# Mutating a minibinder against an ABC transporter permease

The target was an ABC transporter permease from Betaproteobacteria.

Target sequence, possibly one domain of the protein: MGGNALSYTTVRLTDRNFHRFAADTVSKLRSLLPGRKISAIEAYRSKSDFGDLDVLVESSDYDPFKAAEALGAIEIVRNGPVTSIGVVVRPELGLLHGNVFQVDLIAIDEPSFDYAKGYFAFNDLGNLVGRIAHAMGVSHRHDGLYFYVRDGDYKFREICLTKDHALALAFLGFSLERFAQGFETLEEIFRFVGNSPFFNSDIFLLENRNAVSRVRDRKRKTYTAFLSWCELHHELPQFPFPEDKAAWQPRIEEYFPHFNHEHAAALQDLSNQRLAKEKFNGALVASLTGLEGKALGELMKRIKTSFGGPEALRSEVLGITEEALRQRILDTHTAMLNDRP

Starting binder sequence: MSEPTITLEGVKRDREEGLVEATVLVDGPRRDLHNSGFEVVRRNHEEIRDLLREEGLFDATMSDEDPPQITDHPDPDKIRLVLRFSEEQAPR

Here is the predicted structure of the unmutated complex.
Amino acid sequence: MGGNALSYTTVRLTDRNFHRFAADTVSKLRSLLPGRKISAIEAYRSKSDFGDLDVLVESSDYDPFKAAEALGAIEIVRNGPVTSIGVVVRPELGLLHGNVFQVDLIAIDEPSFDYAKGYFAFNDLGNLVGRIAHAMGVSHRHDGLYFYVRDGDYKFREICLTKDHALALAFLGFSLERFAQGFETLEEIFRFVGNSPFFNSDIFLLENRNAVSRVRDRKRKTYTAFLSWCELHHELPQFPFPEDKAAWQPRIEEYFPHFNHEHAAALQDLSNQRLAKEKFNGALVASLTGLEGKALGELMKRIKTSFGGPEALRSEVLGITEEALRQRILDTHTAMLNDRP
Amino acid sequence: MSEPTITLEGVKRDREEGLVEATVLVDGPRRDLHNSGFEVVRRNHEEIRDLLREEGLFDATMSDEDPPQITDHPDPDKIRLVLRFSEEQAPR
């Protein structure tokens, strides 16, 4: 979606023209939105040309359409928190008259803003760091570092470990001091990733990725360049990741003191959900009423509604006797039959 | 009860790659930026799962590295989600 979200054909800006345009764009946004966090995404220093400009804007009471108008947008496309606009750039520095450049205005809530600034910095670095995070049993997202509590194949709950990007990098084994210096070249970014004590080149190989990740990252030139770079650098660490990601939990507990309590609470809630389903389910209702198909589905809905919805049902079902539950099912069935017009 | 209405707009499959992309429409107020695609899926979990089951995606697992994507819908009372799955997960 990046530099091709618009219907207009867009141009690339050279290094000097880009930085002048970016400074002007941010200045206009700051005048329109005084006191608001606004930041252009930082790239590596030797990058010679740019297909778009990405600007983070703190989302509190923010109207992206007013911002787009103030920037002179001739086209506006929204996709979730991203507002992509086309801006006609001046031809004075090698651009053709009437050329269109893409600007992405990325709305980020205030608690996540600094994390997102670090995540999006330096091209695809956040994606590469995210692969190491995944191997450590956590998720490095633009809005924070997360741990997922799973129920089989689906995510039951997410626990925010931190919105402090520096702390996340430290947990993931990256040098905060090195990150703060920025990078001259793409190779310096690759070296930063490869110098992690938790680096292993095998976790990046496409054959070791699931289908979703494989298809996505195969299309990213930075990712495939990284793979090629790793093939030439056999001196890099090859951390022996444990088979069971639970091995990382002591480190998570050390870095994020709230994790133990929140994790235990999530596991208890999951256990309660499972117990509630064992106690109240379609098989029980069918056995008590003789209903099947649509009629059973209708009664199940009525029962859930009579408790105040699915969450209230789970809470109350655990607190009543099996006899009371059975009677409630039968009473609801009778009421359903009496509602016949 | 003012629960959102959930419908399946379509499914795209790349069988060579084992990739499935499901587009789900959630008919309800547009959520603020604090509500992620994970939260929308979690809140509507049972209905989304039932829709995906009819397409053979019952046990498909969303990637930890590729969260559900919210995309624009012309109607401000609707949210469009793009969910991506690996068919290499157990079918059923």
């Amino acid at each position: 979606m990046g530099g091709n979200a618009l219907s207009y054909t867009t141009v690339r800006l050279t290094d000097r023209n880009f930085h002048r345009f970016a400074a002007d764009t941010v200045s206009k946004l700051r005048s329109l939105l005084p006191g608001r966090k606004i930041s252009a995404i930082e790239a590596y220093r030797s990058k010679s040309d740019f297909g778009d400009l990405d600007v983070l804007v703190e989302s509190s009471d923010y109207d992206p359409f007013k911002a787009a108008e103030a920037l002179g947008a001739i086209e506006i496309v929204r996709n979730g928190p991203v507002t992509s606009i086309g801006v006609v750039v001046r031809p004075e520095l090698g651009l053709l008259h009437g050329n269109v450049f893409q600007v992405d205005l990325i709305a980020i809530d205030e608690p996540s803003f600094d994390y997102a600034k670090g995540y999006f910095a330096f091209n695809d670095l956040g994606n590469l760091v995210g692969r190491i995070a995944h191997a450590m049993g956590v998720s490095h997202r633009h809005d924070g570092l997360y741990f997922y509590v799973r129920d089989g194949d689906y995510k039951f709950r997410e626990i925010c470990l931190t919105k402090d990007h520096a702390l996340a990098l430290a947990f993931l084994g990256f040098s905060l001091e090195r990150f703060a210096q920025g990078f001259e070249t793409l190779e310096e970014i690759f070296r930063f990733v490869g110098n992690s004590p938790f680096f292993n080149s095998d976790i990046f190989l496409l054959e070791n990725r699931n289908a979703v990740s494989r298809v996505r990252d195969r299309k990213r030139k930075t990712y495939t360049a990284f793979l090629s770079w790793c093939e030439l650098h056999h001196e890099l660490p090859q951390f022996p990741f444990p088979e069971d990601k639970a091995a990382w939990q002591p480190r998570i507990e050390e870095y994020f003191p709230h994790f133990n309590h929140e994790h235990a609470a999530a596991l208890q809630d999951l256990s309660n959900q499972r117990l509630a389903k064992e106690k109240f389910n379609g098989a029980l209702v069918a056995s008590l009423t003789g209903l099947e198909g649509k009629a059973l589905g209708e009664l199940m809905k009525r029962i859930k509604t009579s408790f105040g919805g699915p969450e209230a049902l789970r809470s109350e079902v655990l607190g009543i006797t099996e006899e009371a539950l059975r009677q409630r099912i039968l009473d609801t069935h009778t009421a359903m039959l009496n509602d016949r017009p | 009860m003012s629960e959102p209405t959930i419908t399946l707009e379509g499914v795209k499959r790349d069988r060579e790659e084992g990739l499935v992309e499901a587009t789900v429409l959630v008919d309800g107020p547009r959520r603020d930026l604090h509500n992620s695609g994970f939260e929308v899926v979690r809140r509507n979990h049972e209905e989304i799962r039932d829709l995906l089951r009819e397409e053979g995606l019952f046990d498909a697992t969303m990637s930890d590295e590729d969260p559900p994507q919210i995309t624009d819908h012309p109607d401000p009372d609707k949210i469009r989600l793009v969910l991506r799955f690996s068919e290499e997960q157990a079918p059923r």

All structures and binding outcomes below were predicted by computation, and none was measured.

1. The first variant changed binder Pro91 to Glu, at a loop position with no steady target contact. With this swap, the design ended up a weaker predicted binder than the start. It could not be placed reliably on the target, so contacts offered no explanation.

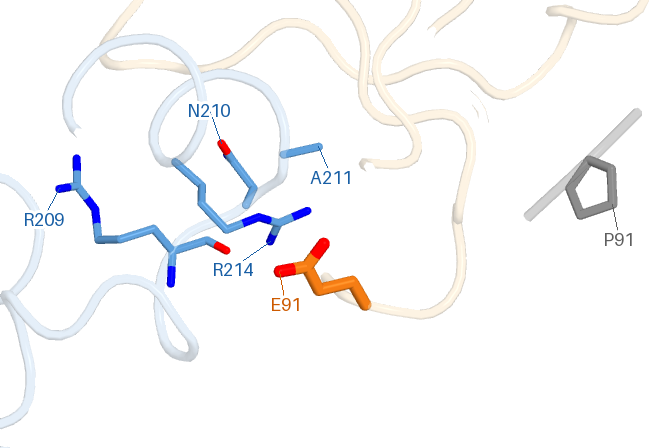
Pro91 (gray) to Glu (orange), overlaid on the earlier pose, with target Arg209, Asn210, Ala211 and Arg214 in blue. Dashes in these pictures mark polar contacts in a single prediction; the discussion ignores those that don't recur across predictions.

2. Leu19 to Val shortened a strand residue that rested against target Val212 and Val215. The mutation boosted predicted binding, and this variant became the working design. Val19 met target Ala211 and Val212, and binder Ser86 gained contact with target Asn210. The shorter side chain may have fitted this nonpolar patch better, although binder Glu17 and Glu65 lost some polar contacts.

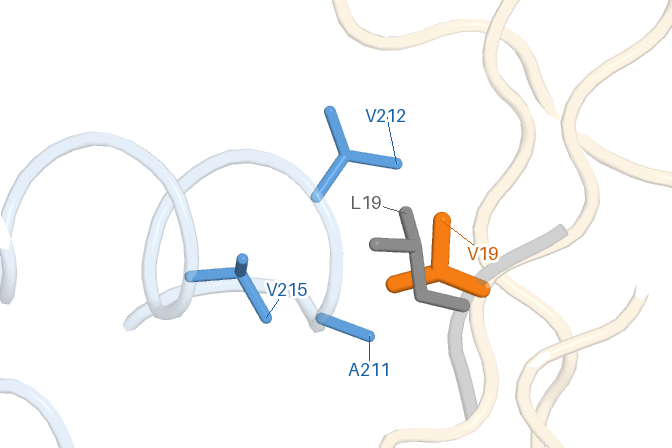
Leu19 to Val, with target Ala211, Val212 and Val215.

3. Glu17 to Gly came together with Ile70 to Val. Loop residue Glu17 had touched target Val215 and formed a salt bridge with Arg218, while strand residue Ile70 lay against target Gly80. Predicted binding fell far below that of the working design, and no reliable pose emerged. Losing the salt bridge was a plausible cause, but neither mutation was tested alone.

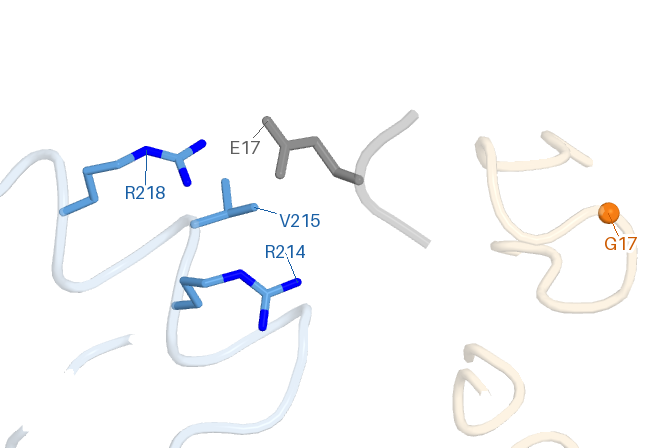
Glu17 to Gly on the earlier pose, with target Arg214, Val215 and Arg218.

4. Phe85 to Arg replaced a strand residue that only grazed target Val212. In the prediction, this variant underperformed the working design by a wide margin and had no dependable pose. The ring may have supported the binder's own packing in a way a charged side chain could not.

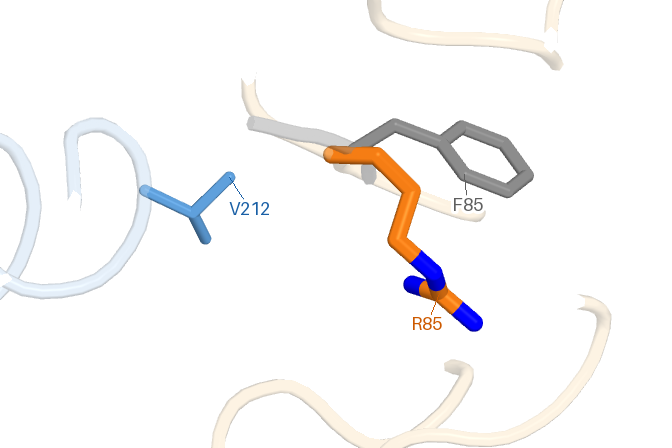
Phe85 to Arg on the earlier pose, with target Val212.

5. Glu65 to Lys reversed a charge in a binder loop. The glutamate had formed salt bridges with target Arg131 and Arg209, touched His134 and made a backbone hydrogen bond to Arg216. Under this mutation, the modelled interface became far weaker, and the binder's placement was uncertain. Lysine probably replaced attraction to the arginines with repulsion.

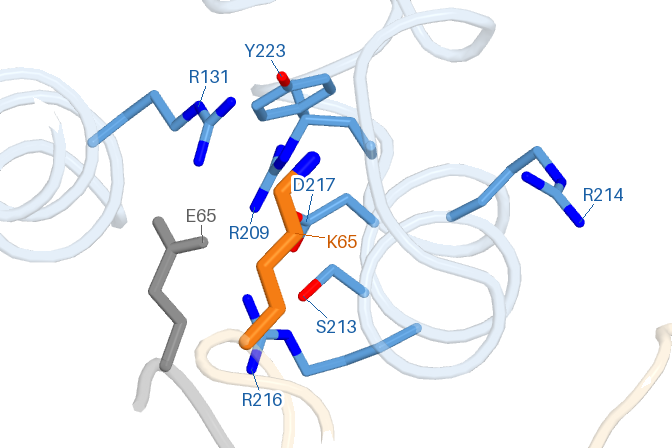
Glu65 to Lys on the earlier pose, with target Arg131, Arg209 and Arg216.

6. Phe38 to Tyr added a hydroxyl to a helix residue lying against target Tyr148, Lys155 and Glu158. Set against the working design, the variant was far superior in predicted binding and was carried forward. Tyr38 lay against target Arg141 and His142 instead, while binder Arg42 reached target Glu158 and binder Arg49 reached target Tyr154. The more polar ring may have suited this charged surface and helped seat the helix.

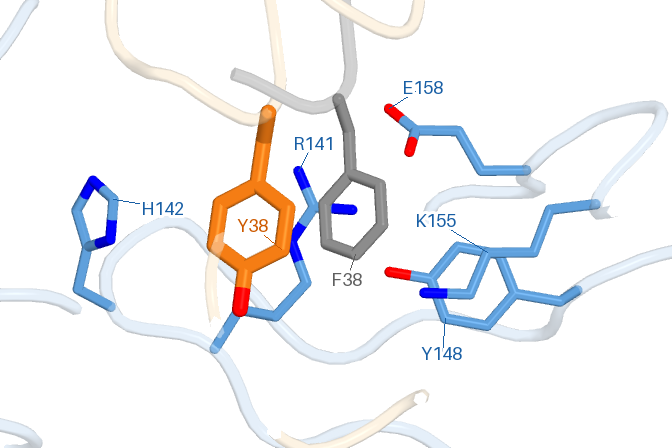
Phe38 to Tyr, with target Arg141, His142, Tyr148, Lys155 and Glu158.

7. Pro91 to Glu was tried on the new working design, where the proline still had no steady target partner. The result was a far weaker predicted binder. Glu91 found no partner either. Binder Asp72 gained a backbone hydrogen bond with target Arg78, but the helix lost contacts with target His142, Glu158 and Arg314. Both attempts suggested an indirect role for proline, perhaps in stiffening the binder's tail.

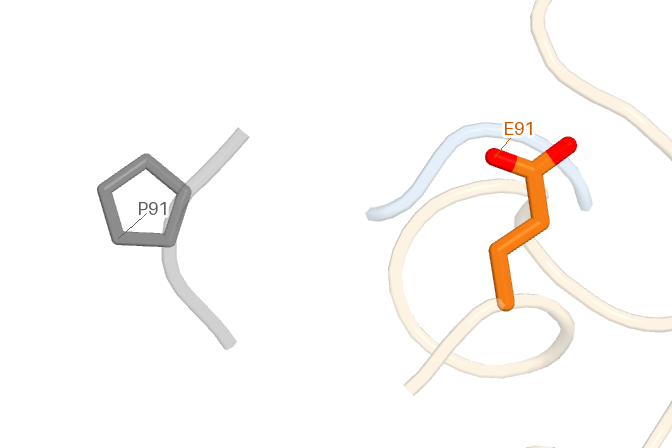
Pro91 to Glu, with the old binder laid onto the new pose and no target residue near enough to draw.

8. Asp64 to Trp replaced a loop residue that touched target His134 and formed salt bridges with Arg150 and Lys155. The mutation sharply reduced predicted binding and left no trustworthy pose. A bulky, neutral ring could not keep those charge pairs and may also have crowded the site.

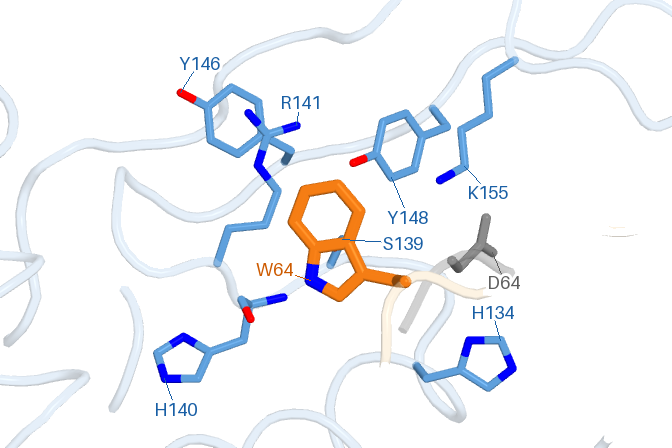
Asp64 to Trp on the earlier pose, with target His134, Arg141, Tyr148 and Lys155.

9. Phe85 to Leu was paired with Gln89 to Ile. Phe85 had brushed target Val212, and loop residue Gln89 had no lasting target contact. Computed binding dropped steeply relative to the working design, with no reliable pose. Loss of the ring may again have mattered, though its effect could not be separated from that of Ile89.

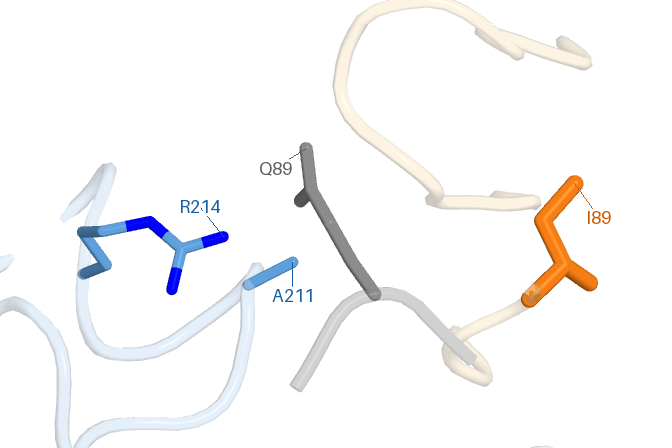
Gln89 to Ile on the earlier pose, with target Ala211 and Arg214.

10. Ala90 to Lys added a charge at a loop position without a steady target contact. The variant's predicted binding roughly paralleled that of the working design, and it was not kept. Lys90 also found no partner, probably remaining exposed to solvent. Elsewhere, binder Glu88 gained a salt bridge with target Arg214, while binder Arg42 lost touch with target Glu158.

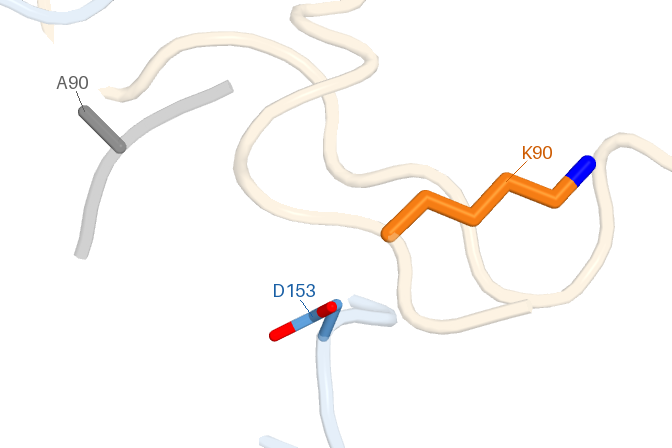
Ala90 to Lys, with the old binder laid onto the new pose and target Asp153 shown.

11. Ala60 to Leu enlarged a strand residue that sat against target Asp153. The modelled interface became weaker. Leu60 only skimmed target Asp153 and Tyr154, and the binder shifted. Its Asp64 lost the salt bridge to target Lys155, and its Arg42 approached the like-charged target Arg157. Leucine may have been too long to fit the previous pose.

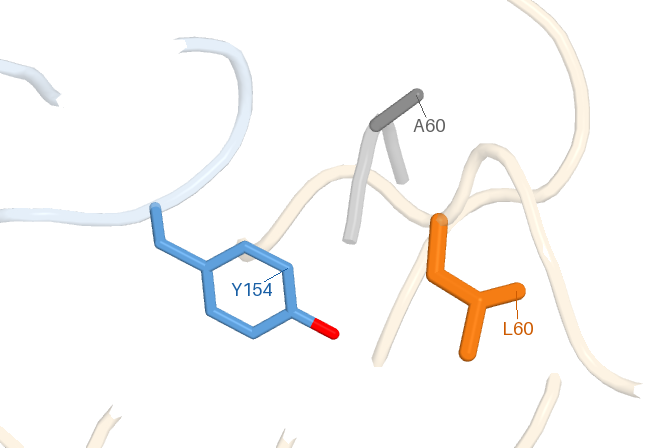
Ala60 to Leu, with the old binder laid onto the new pose and target Tyr154 shown.

12. Phe85 to Met put a flexible, nonpolar chain in place of the ring that grazed target Val212. Compared with the working design, its predicted binding was far inferior. Met85 still grazed Val212, but contacts elsewhere changed: binder Ser63 lost its backbone hydrogen bond to target Lys155, and binder Glu46 switched from target Arg314 to Lys277. Nonpolar character alone was apparently not enough at position 85.

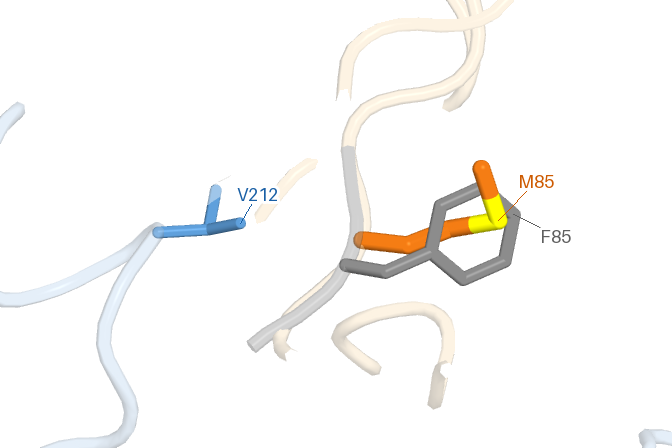
Phe85 to Met, with target Val212.

13. Glu65 to Leu removed the charge that paired with target Arg131 and Arg209. With leucine there, the design ended up a far weaker predicted binder, lacking a dependable pose. Since neutral and positive replacements both fared badly, the negative charge itself was probably needed.

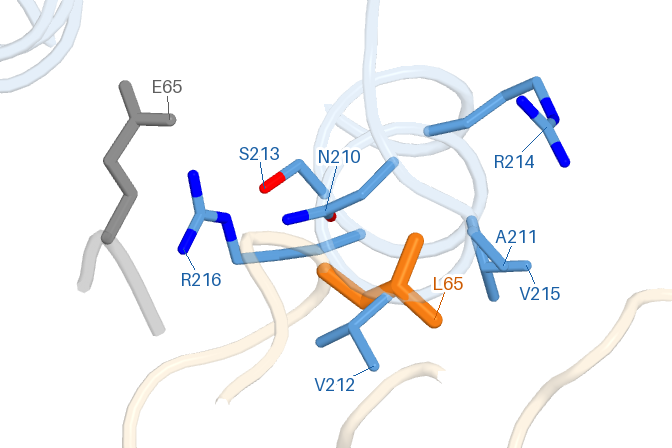
Glu65 to Leu on the earlier pose, with target residues Asn210 through Arg216.

14. Arg42 to Ile came with Thr71 to Arg. Helix residue Arg42 had rested against target Glu158, while strand residue Thr71 scarcely reached target Asn79. Together, the mutations boosted predicted binding, and both were kept. Ile42 nestled against target Tyr148, Lys155, Arg157 and Glu158, and binder His45 gained contact with target Phe156, whereas Arg71 only brushed Asn79. Isoleucine plausibly suited the tyrosine ring and the nonpolar stems of the charged residues, but neither mutation could be credited alone.

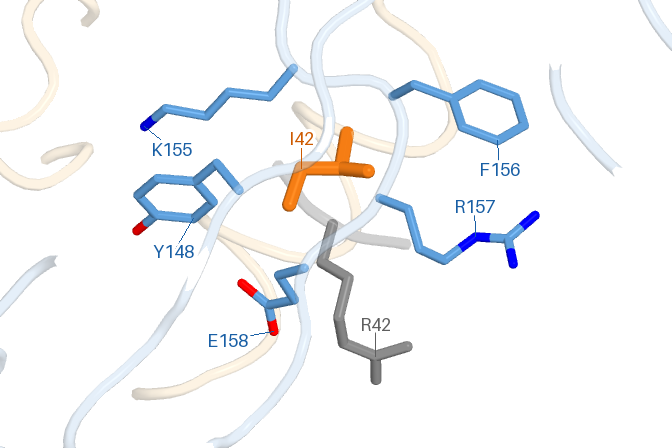
Arg42 to Ile, with target Tyr148, Lys155, Phe156, Arg157 and Glu158.

15. Phe85 to Trp enlarged a ring that by now lay against target Tyr154. Predicted binding went far down relative to the working design. Trp85 lost that contact and only grazed target Val212. Binder Glu17 also lost its hydrogen bond to target Arg214, and binder Glu46 its salt bridge to target Lys277. Taken with the earlier replacements, this suggested that phenylalanine's particular size and shape mattered.

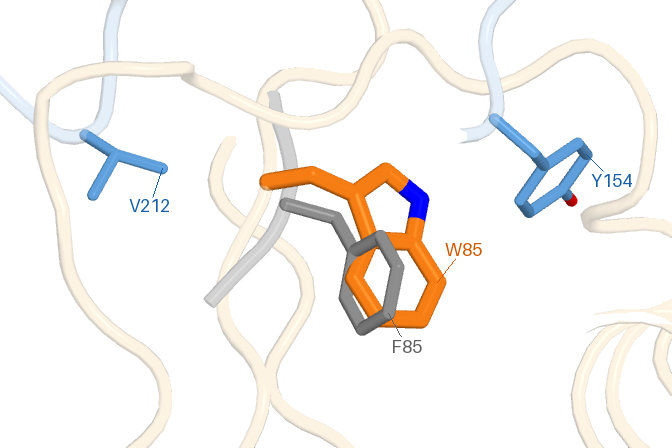
Phe85 to Trp, with target Tyr154 and Val212.

16. Ala60 to Val altered a strand residue that now made only light contact with target Tyr154. The variant outperformed the working design in predicted binding and replaced it. Val60 lightly touched target Asp153 and Tyr154, as leucine had, so contacts did not explain the gain. Valine is shorter than leucine and favors strands, so it may have steadied this segment without crowding, although the two were tested on different working designs.

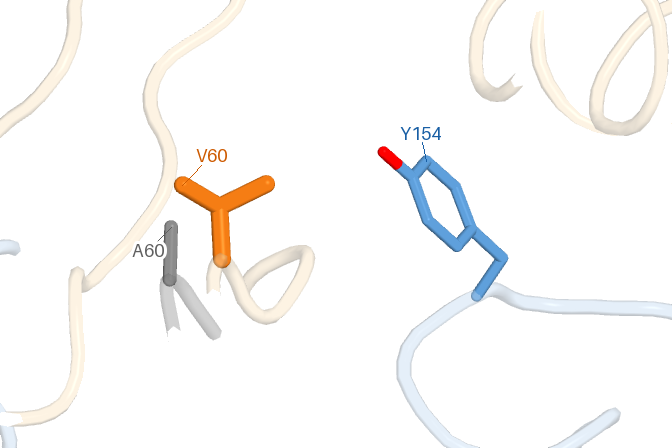
Ala60 to Val, with target Tyr154.

The best design overall was variant 16, which carried Leu19 to Val, Phe38 to Tyr, Arg42 to Ile, Ala60 to Val and Thr71 to Arg. It was predicted to bind far better than the start, with a confidently modelled interface.

Final binder sequence: MSEPTITLEGVKRDREEGVVEATVLVDGPRRDLHNSGYEVVIRNHEEIRDLLREEGLFDVTMSDEDPPQIRDHPDPDKIRLVLRFSEEQAPR

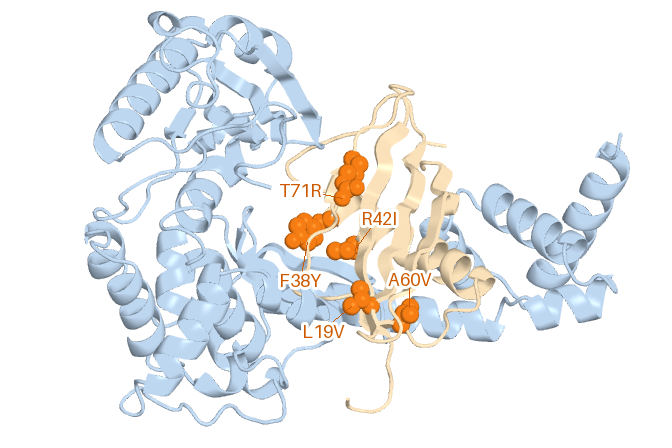
The final complex, with the target pale blue, the binder pale orange and the side chains that differ from the start as orange spheres.

Against this target, the predictions favored an acidic binder loop facing a basic surface. Binder Asp64 paired with target Arg150, Glu65 with target Arg131 and Arg209, and Asp66 with target Arg216. Outside that loop, binder Glu17 and Glu46 paired with target Arg218 and Lys277, respectively. Of these acids, only Asp64 and Glu65 were tested individually.

Around the charge pairs, the predictions favored closely fitted side chains on the binder: valine at 19 against target Ala211, Val212 and Val215, tyrosine at 38 against target Arg141, and both valine at 60 and phenylalanine at 85 near target Tyr154. Isoleucine at 42, favored in combination with Arg71, covered target Tyr148 and Lys155 through Glu158. The predictions argued against removing the acids at 64 and 65, placing leucine at 60, replacing Phe85, or exchanging Pro91 for glutamate, even though that proline had no steady contact with the target.